# Fitting a nanobody to an ABM domain-containing protein

The surface this nanobody covers on its target, an ABM domain-containing protein, is assembled from helices, strands and a loop. Along one side, a helix runs into the loop and offers nonpolar side chains and backbone hydrogen-bonding groups. Nearby, aromatic and aliphatic residues surround a glutamate.

Target sequence: MASLHITWHFAPEHVPTFYEALRPLHEKLVQEKECLYFNVYDIMQQPGVVRLVEIWDCDMKWMAEVQSKKDYYAPFFEATKKISLQPQNIEFMKGVGEFRFMRL

Starting nanobody: QVQLVESGGGLVQAGGSLRLSCAASGFTFSDNNMHWYRQAPGKEREWVAAILAYDGSTHYADSVKGRFTISRDNAKNTVYLQMNSLKPEDTAVYYCNVFIIPSYFTVEEYWGQGTQVTVSS

Predicted structure:
């Protein structure tokens, strides 16, 4: 199971542009059977900072070699690089299954 | 091969001005954001300014707002930093930077060799 955070830094006025670019990507990603969780957050204390949280039913090698290379990323990717104030930060995370809980 | 070459640094008295230049090659200049960073002796490298490819907007660290101006000339593949009202605390090596994002998981950062700015009191 692959879990990751991706954090971007934008000028606050460009966050709506990020969401417009994200929308078509989101529509494709939620159709992938390996995608278990996808959500996006504004960081309330840091205007312009946006974090994506993803959980996938795959290993990190499959994420890097298969999923990340799908062609539907390209429009999102081209749009976000042009508004990023710094490189995105990617954190790969290992879930601690003992503490996992979700309420519907 | 991405290359960034800074120039225009030097010694200047407090209150003076300098204009830094960065000549860029090896990538599509007009499609990429350009940045200036600086590193003072004994300190970590810090971000100074950015000019975005999306809309040409400019963004600055609080310590330089109102004194420094970033600009670009896409015909010359060159980014500039106009530094006015210089203070001794602006003394640093100034670096030109671009980050190129080839894929969703990959960021490539490229740096120039730097140009020294020394502000005497």
């Amino acid at each position: 199971m692959a879990s990751l955070h991706i954090t971007w830094h934008f000028a606050p006025e460009h966050v709506p542009t990020f969401y417009e670019a994200l929308r078509p990507l989101h529509e494709k990603l939620v159709q992938e059977k390996e995608c278990l969780y996808f959500n996006v957050y504004d960081i309330m204390q840091q205007p312009g900072v946006v974090r994506l949280v993803e959980i996938w039913d795959c290993d990190m090698k499959w994420m890097a070699e298969v999923q990340s290379k799908k062609d539907y990323y390209a429009p999102f990717f081209e749009a976000t690089k042009k508004i990023s104030l710094q490189p995105q930060n990617i954190e790969f995370m290992k879930g601690v299954g003992e503490f996992r809980f979700m309420r519907l | 091969q991405v290359q960034l070459v800074e120039s225009g640094g030097g010694l200047v008295q407090a209150g003076g001005s300098l204009r830094l230049s960065c000549a860029a090659s090896g990538f599509t200049f007009s499609d990429n954001n350009m940045h200036w960073y600086r590193q003072a002796p004994g300190k970590e490298r810090e971000w100074v300014a950015a000019i975005l490819a999306y809309d040409g907007s400019t963004h600055y660290a609080d310590s330089v707002k109102g004194r420094f101006t970033i600009s670009r000339d896409n015909a010359k593949n060159t980014v500039y930093l106009q530094m006015n009202s210089l203070k001794p605390e602006d003394t640093a090596v100034y670096y030109c930077n671009v980050f190129i994002i080839p894929s969703y998981f990959t960021v490539e950062e490229y740096w120039g060799q730097g140009t020294q700015v020394t502000v005497s009191s």

Residues are numbered sequentially along each chain, without an antibody numbering scheme. The binder's first two binding loops, CDR1 and CDR2, meet the target around Lys81 to Leu85, with CDR2 also reaching His14 and Thr17. CDR3 crosses target Pro87 and Gln88 toward the glutamate, Glu54.

Each trial edits the parent, meaning the best design so far. All structures and effects on binding are computed, not measured, and reflect how a structure prediction model judges the interface.

## 1. Y104K

What happens when Y104K replaces a CDR3 tyrosine with lysine? The edit is predicted to be tolerated, with no clear gain, so the parent stays.

Binder Tyr104 lies against target Ile6, Tyr73 and Phe76 and hydrogen-bonds to Glu54. Lysine instead forms a salt bridge with Glu54, rests on Ser68, Tyr73 and Phe77, and hydrogen-bonds to Tyr73. Both make a backbone hydrogen bond to target Gln88. The charge pair may roughly repay the loss of the ring.

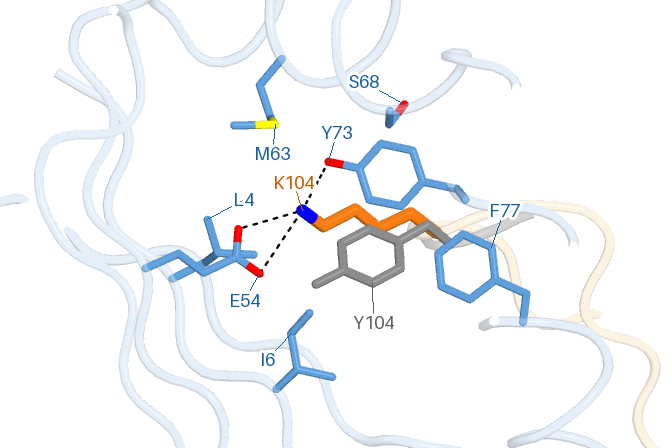
Y104K near target Glu54, Tyr73 and Phe77, with the old side chain gray, the new one orange and target residues blue. Each close-up shows one of several predicted models, with close polar atoms joined by dashes; only those that persist from model to model count as bonds in the text.

## 2. L52N

How does L52N, a swap between similarly sized residues in CDR2, fare? It is predicted to weaken binding greatly and is dropped.

Binder Leu52 sits against target Ile83 and Leu85. The variant cannot be placed reliably, so its contacts are unknown. A likely difficulty is that asparagine brings a polar amide to side chains that cannot hydrogen-bond with it.

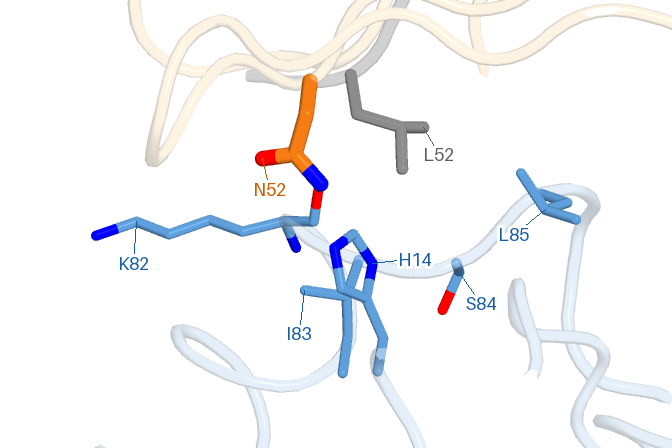
L52N beside target Ile83 and Leu85.

## 3. L52F, Y54V and F99L

What if L52F and Y54V in CDR2 accompany F99L in CDR3? Predicted affinity decreases sharply, and the parent is kept.

In the parent, Leu52 meets target Ile83 and Leu85, Tyr54 spans His14, Thr17, Lys82 and Ile83, and Phe99 covers Ser84 through Pro87. The replacements are all nonpolar, so altered shape or the missing tyrosine hydroxyl may matter. No trustworthy pose emerges, and no single edit can be blamed.

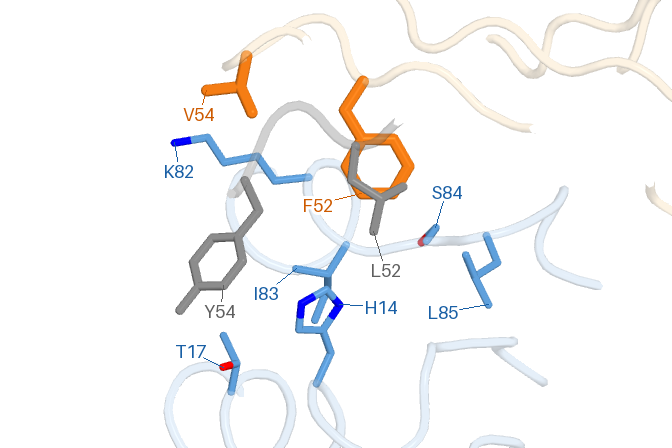
L52F and Y54V near target His14, Thr17, Ile83 and Leu85.

## 4. N33T, L52I and I101V

What comes of one edit in each CDR: N33T, L52I and I101V? The set is predicted to be damaging and is left behind.

Binder Asn33 hydrogen-bonds to the target backbone at Lys81 and Ser84, Leu52 touches Ile83 and Leu85, and Ile101 touches Lys81 and Gln88. Threonine and valine have less reach than the residues they replace, which could matter, but the new arrangement is too uncertain to tell.

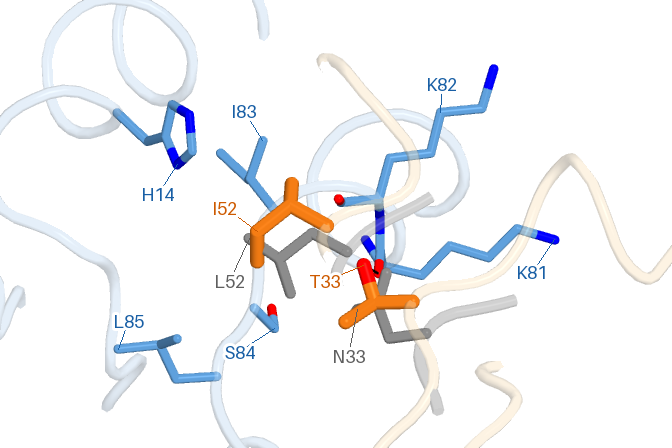
L52I and N33T along target Lys81 to Leu85.

## 5. N33V, I101L and F105Y

How does the interface respond to N33V in CDR1 with I101L and F105Y in CDR3? Binding is predicted to weaken substantially, so the parent stands.

Valine lacks the amide that binder Asn33 offers the target backbone, and leucine changes the branching beside target Lys81. Binder Phe105 nestles among target Leu4, Met63, Ser68, Ile90 and Phe92, a mostly oily site where a hydroxyl could be costly. Without a dependable pose, all three edits remain suspects.

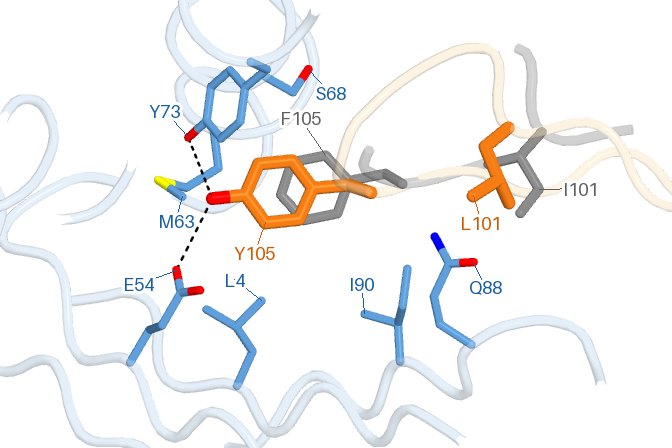
F105Y and I101L with target Leu4, Met63, Gln88 and Ile90.

## 6. D31G

What does removing a CDR1 side chain through D31G do? Predicted affinity decreases, and the edit is not kept.

Binder Asp31 only grazes target Lys82, and the variant has no settled placement, so contacts do not explain the result. Glycine might loosen the loop, or the lost charge might matter at a distance.

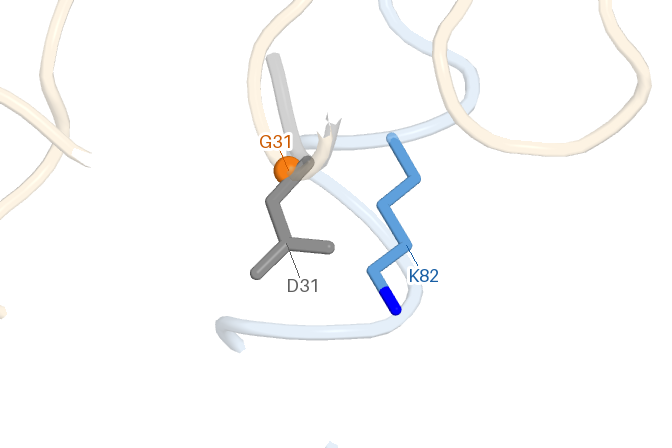
D31G near target Lys82.

## 7. Y54I

What follows when Y54I trades a CDR2 ring for a branched chain? The edit is predicted to be severely damaging, and tyrosine stays.

Binder Tyr54 bridges two target helices, touching His14 and Thr17 on one and Lys82 and Ile83 on the other. It also hydrogen-bonds to Thr17. The variant's pose is unresolved, but isoleucine has no hydroxyl and probably cannot cover that span.

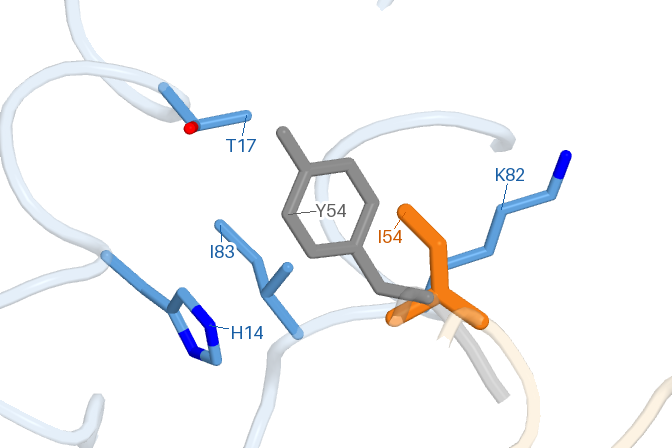
Y54I among target His14, Thr17, Lys82 and Ile83.

## 8. A53I

And if A53I enlarges the neighboring CDR2 residue? This is predicted to strengthen binding, and the variant becomes the parent.

Alanine hardly reaches target Lys82, whereas isoleucine rests against it. Elsewhere, binder His35 and Trp47 gain hydrogen bonds to the backbone of target Leu85, and Trp47 also leans on that residue, while binder Phe105 loses target Ile90. The added bulk may both engage lysine's hydrocarbon stem and shift how the nanobody sits.

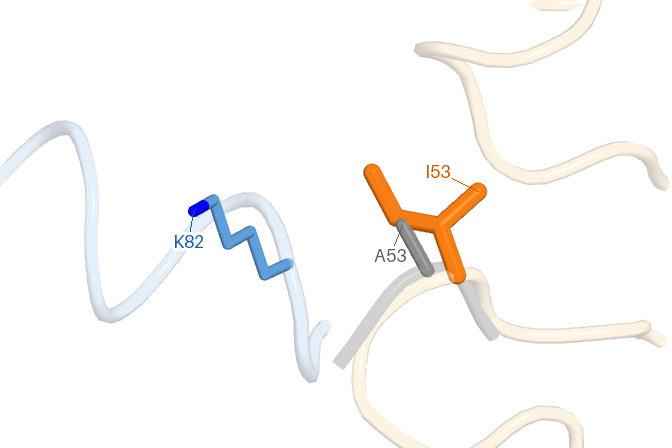
A53I beside target Lys82.

## 9. D55E, F99R and V107T

Where do D55E in CDR2 and F99R and V107T in CDR3 take the new parent? Predicted affinity decreases steeply, and none is retained.

Binder Asp55 hydrogen-bonds to target His14, Phe99 lies on Gln86 and Pro87, and Val107 meets Gln88. Replacing a ring that suits proline with a charged arginine is a plausible cost, though the edits are not separated and yield no credible pose.

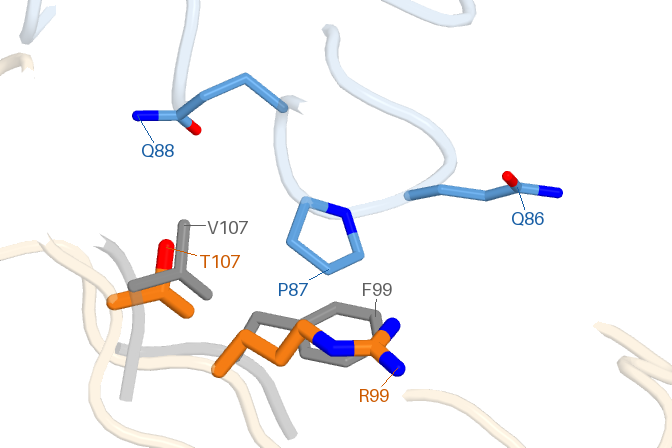
F99R and V107T along target Gln86, Pro87 and Gln88.

## 10. N33Q, H59I and Y104E

What about N33Q, H59I and Y104E, spread across the three CDRs? Together they are predicted to be highly damaging, leaving the parent in place.

Binder Asn33 bonds to the target backbone, His59 touches Leu85, and Tyr104 hydrogen-bonds to Glu54. A glutamate at binder position 104 could repel target Glu54. That remains an inference, since two other residues change and the variant's contacts are uncertain.

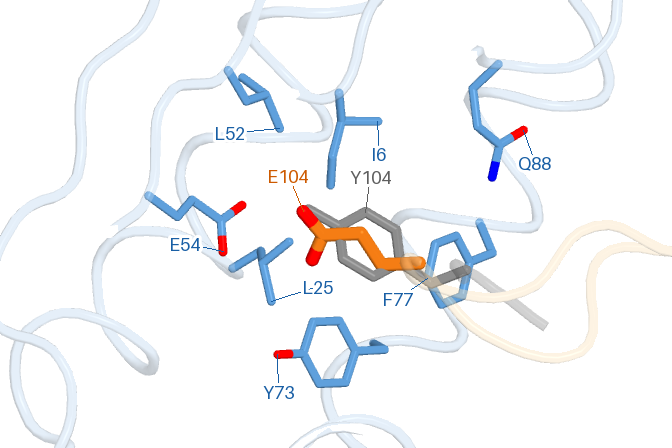
Y104E near target Ile6, Glu54, Tyr73 and Phe77.

## 11. Y104W

Does a larger CDR3 ring, from Y104W, change the picture? Predicted affinity is about level, so the parent remains.

Tryptophan keeps target Ile6 and Tyr73, gives up Phe76 and the hydrogen bond to Glu54, and adds Leu4, Ser68 and Phe77. It hydrogen-bonds to the Ser68 backbone, and its own backbone bonds to Gln88. Binder Phe105 meanwhile loses target Leu4. Gains and losses appear to cancel.

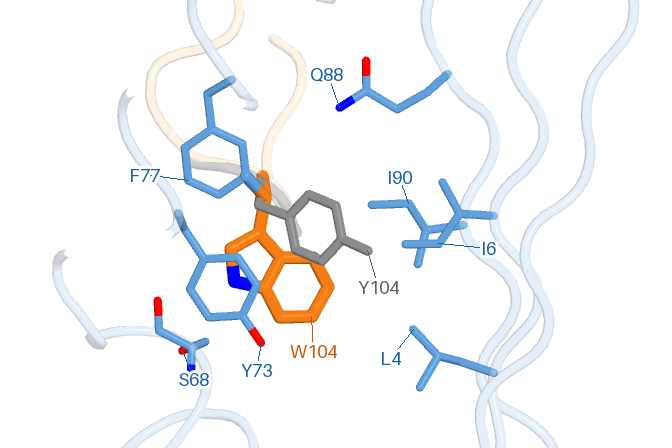
Y104W among target Leu4, Ile6, Ser68, Tyr73 and Phe77.

## 12. Y104K

How does Y104K fare in a parent that carries A53I? Here it is predicted to be advantageous, and it is carried forward.

Tyrosine's hydrogen bond to target Glu54 again becomes a salt bridge. Lysine leaves Ile6 and Phe76, lies along Ser68, Tyr73 and Phe77, and hydrogen-bonds to Tyr73. A hydrocarbon stem with a positive tip plausibly suits an acid surrounded by rings. These contacts resemble those of trial 1 and do not explain the different outcome; perhaps A53I subtly changes the seating.

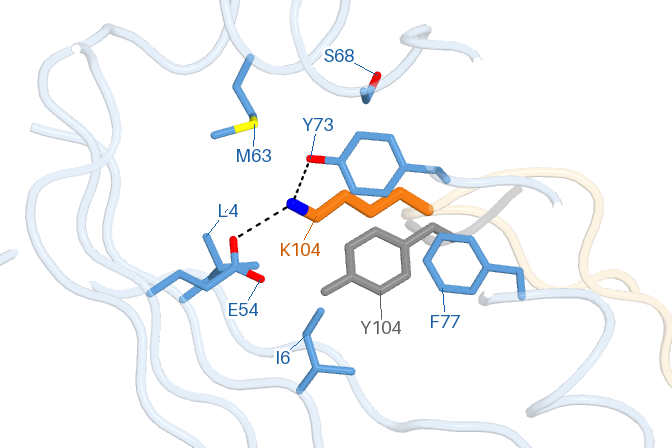
Y104K with target Glu54, Ser68, Tyr73 and Phe77.

## 13. L52V, P102L and S103G

What results from L52V in CDR2 with P102L and S103G in CDR3? Predicted affinity increases, and all three enter the parent.

Binder Val52 only brushes target Ile83 and Leu85, where leucine sat firmly, and position 102 has no lasting contact before or after. Ser103 skimmed target Phe77, whereas Gly103 makes a backbone hydrogen bond to Gln88.

Binder Tyr54 gains a backbone-to-backbone bond with target Lys82, Phe99 picks up Leu85, and Lys104 reaches Ile6, while Trp47 lets go of Leu85 and Gln86. Glycine's flexibility may help CDR3 settle, but the credit belongs to the set.

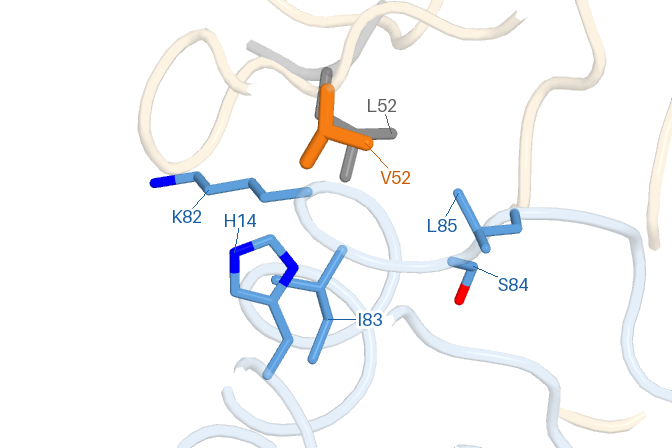
L52V near target His14, Lys82, Ile83 and Leu85.

## 14. I101Y

What happens when I101Y adds a ring to CDR3? It is predicted to weaken binding greatly, so isoleucine stays.

Binder Ile101 touches target Phe77 and Lys81, but tyrosine keeps only Lys81. Binder Gly103 loses its bond to Gln88, and Lys104 exchanges target Ile6 for Tyr73. The bulkier residue seems to displace the neighboring stretch of loop.

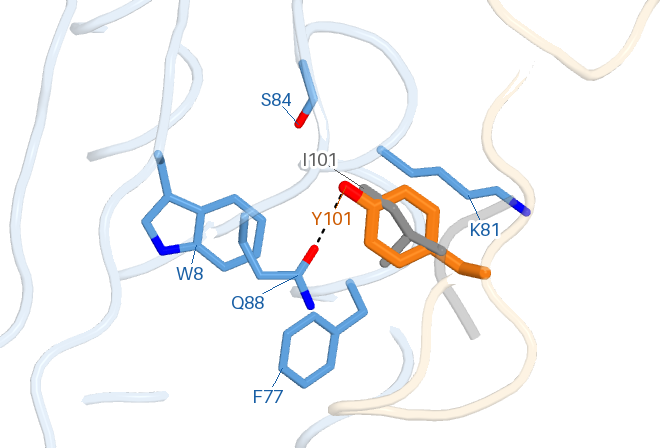
I101Y near target Phe77, Lys81 and Gln88.

## 15. D31T, G103P and F105M

How do D31T in CDR1 and G103P and F105M in CDR3 play out? The combination is predicted to be very damaging and is discarded.

Binder Asp31 scarcely meets target Lys81, Gly103 bonds to Gln88, and Phe105 fits against Met63, Ala64, Ser68, Ile90 and Phe92. Proline restricts the backbone and removes its amide hydrogen, while methionine lacks a flat ring. Either could hurt, though no reliable structure tests these ideas or clears D31T.

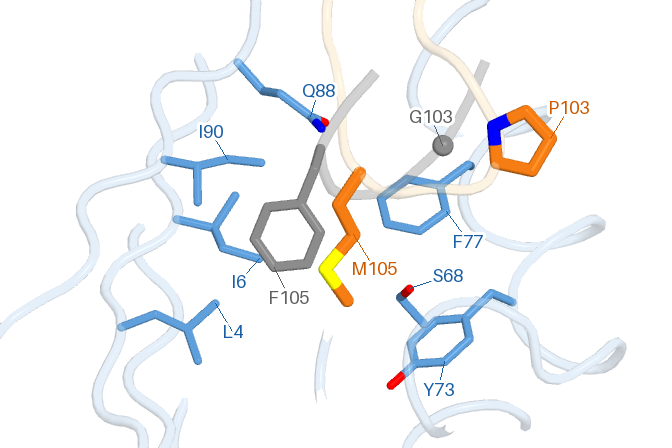
F105M and G103P with target Ser68, Phe77, Gln88 and Ile90.

## 16. Y54Q, S57L and H59Q

What does reworking CDR2 with Y54Q, S57L and H59Q bring? A large decrease in predicted affinity follows, and the parent is unchanged.

Binder Gln54 still touches target Lys82 but loses His14, Thr17, Ile83 and both of tyrosine's hydrogen bonds. Leu57 reaches target Ala11, Glu13 and His14, where serine only grazed His14. Gln59 keeps Leu85 but loses Ala11. The leucine's new contacts apparently cannot offset the losses.

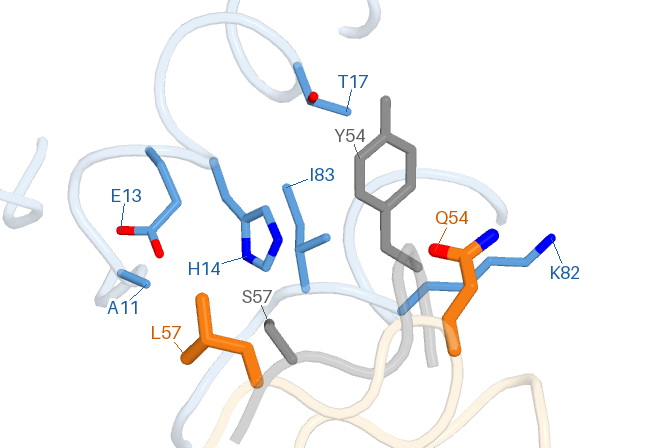
Y54Q and S57L near target Ala11, Glu13, His14, Thr17 and Lys82.

## What this target wants

The best design comes from trial 13 and carries L52V, A53I, P102L, S103G and Y104K. It is predicted to bind far better than the start, with moderate confidence in the modelled interface.

Final nanobody: QVQLVESGGGLVQAGGSLRLSCAASGFTFSDNNMHWYRQAPGKEREWVAAIVIYDGSTHYADSVKGRFTISRDNAKNTVYLQMNSLKPEDTAVYYCNVFIILGKFTVEEYWGQGTQVTVSS

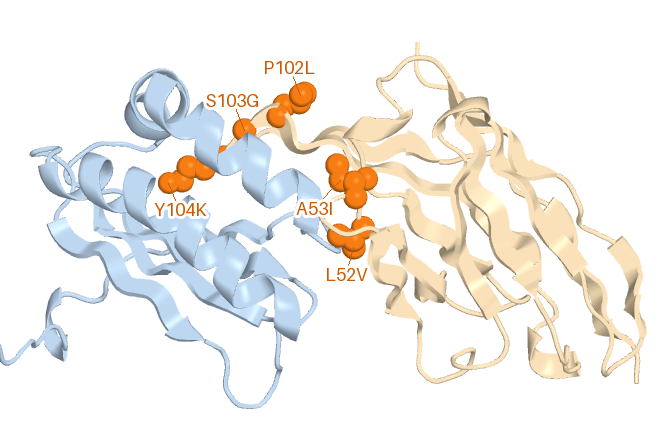
The final complex, with the target pale blue, the binder pale orange and side chains that differ from the start as orange spheres.

In CDR2, the predictions favor tyrosine at binder position 54 to span two target helices and isoleucine at 53 against target Lys82. Position 52 suits a modest nonpolar residue: leucine, or valine alongside P102L and S103G. Binder Asn33 and Asp55 supply hydrogen bonds, though neither is tested alone.

In CDR3, they favor isoleucine at 101 and, with Ile53 present, lysine at 104 to pair with target Glu54. Combined edits give less direct support for glycine at 103, phenylalanine at 99 over the target loop, and phenylalanine at 105 against target Met63, Ile90 and Phe92.

The predictions argue against asparagine at binder position 52, losing the ring at 54, tyrosine at 101 and glycine at 31. Arginine at 99, proline at 103 and glutamate at 104 also deserve caution, although each appears only alongside other edits.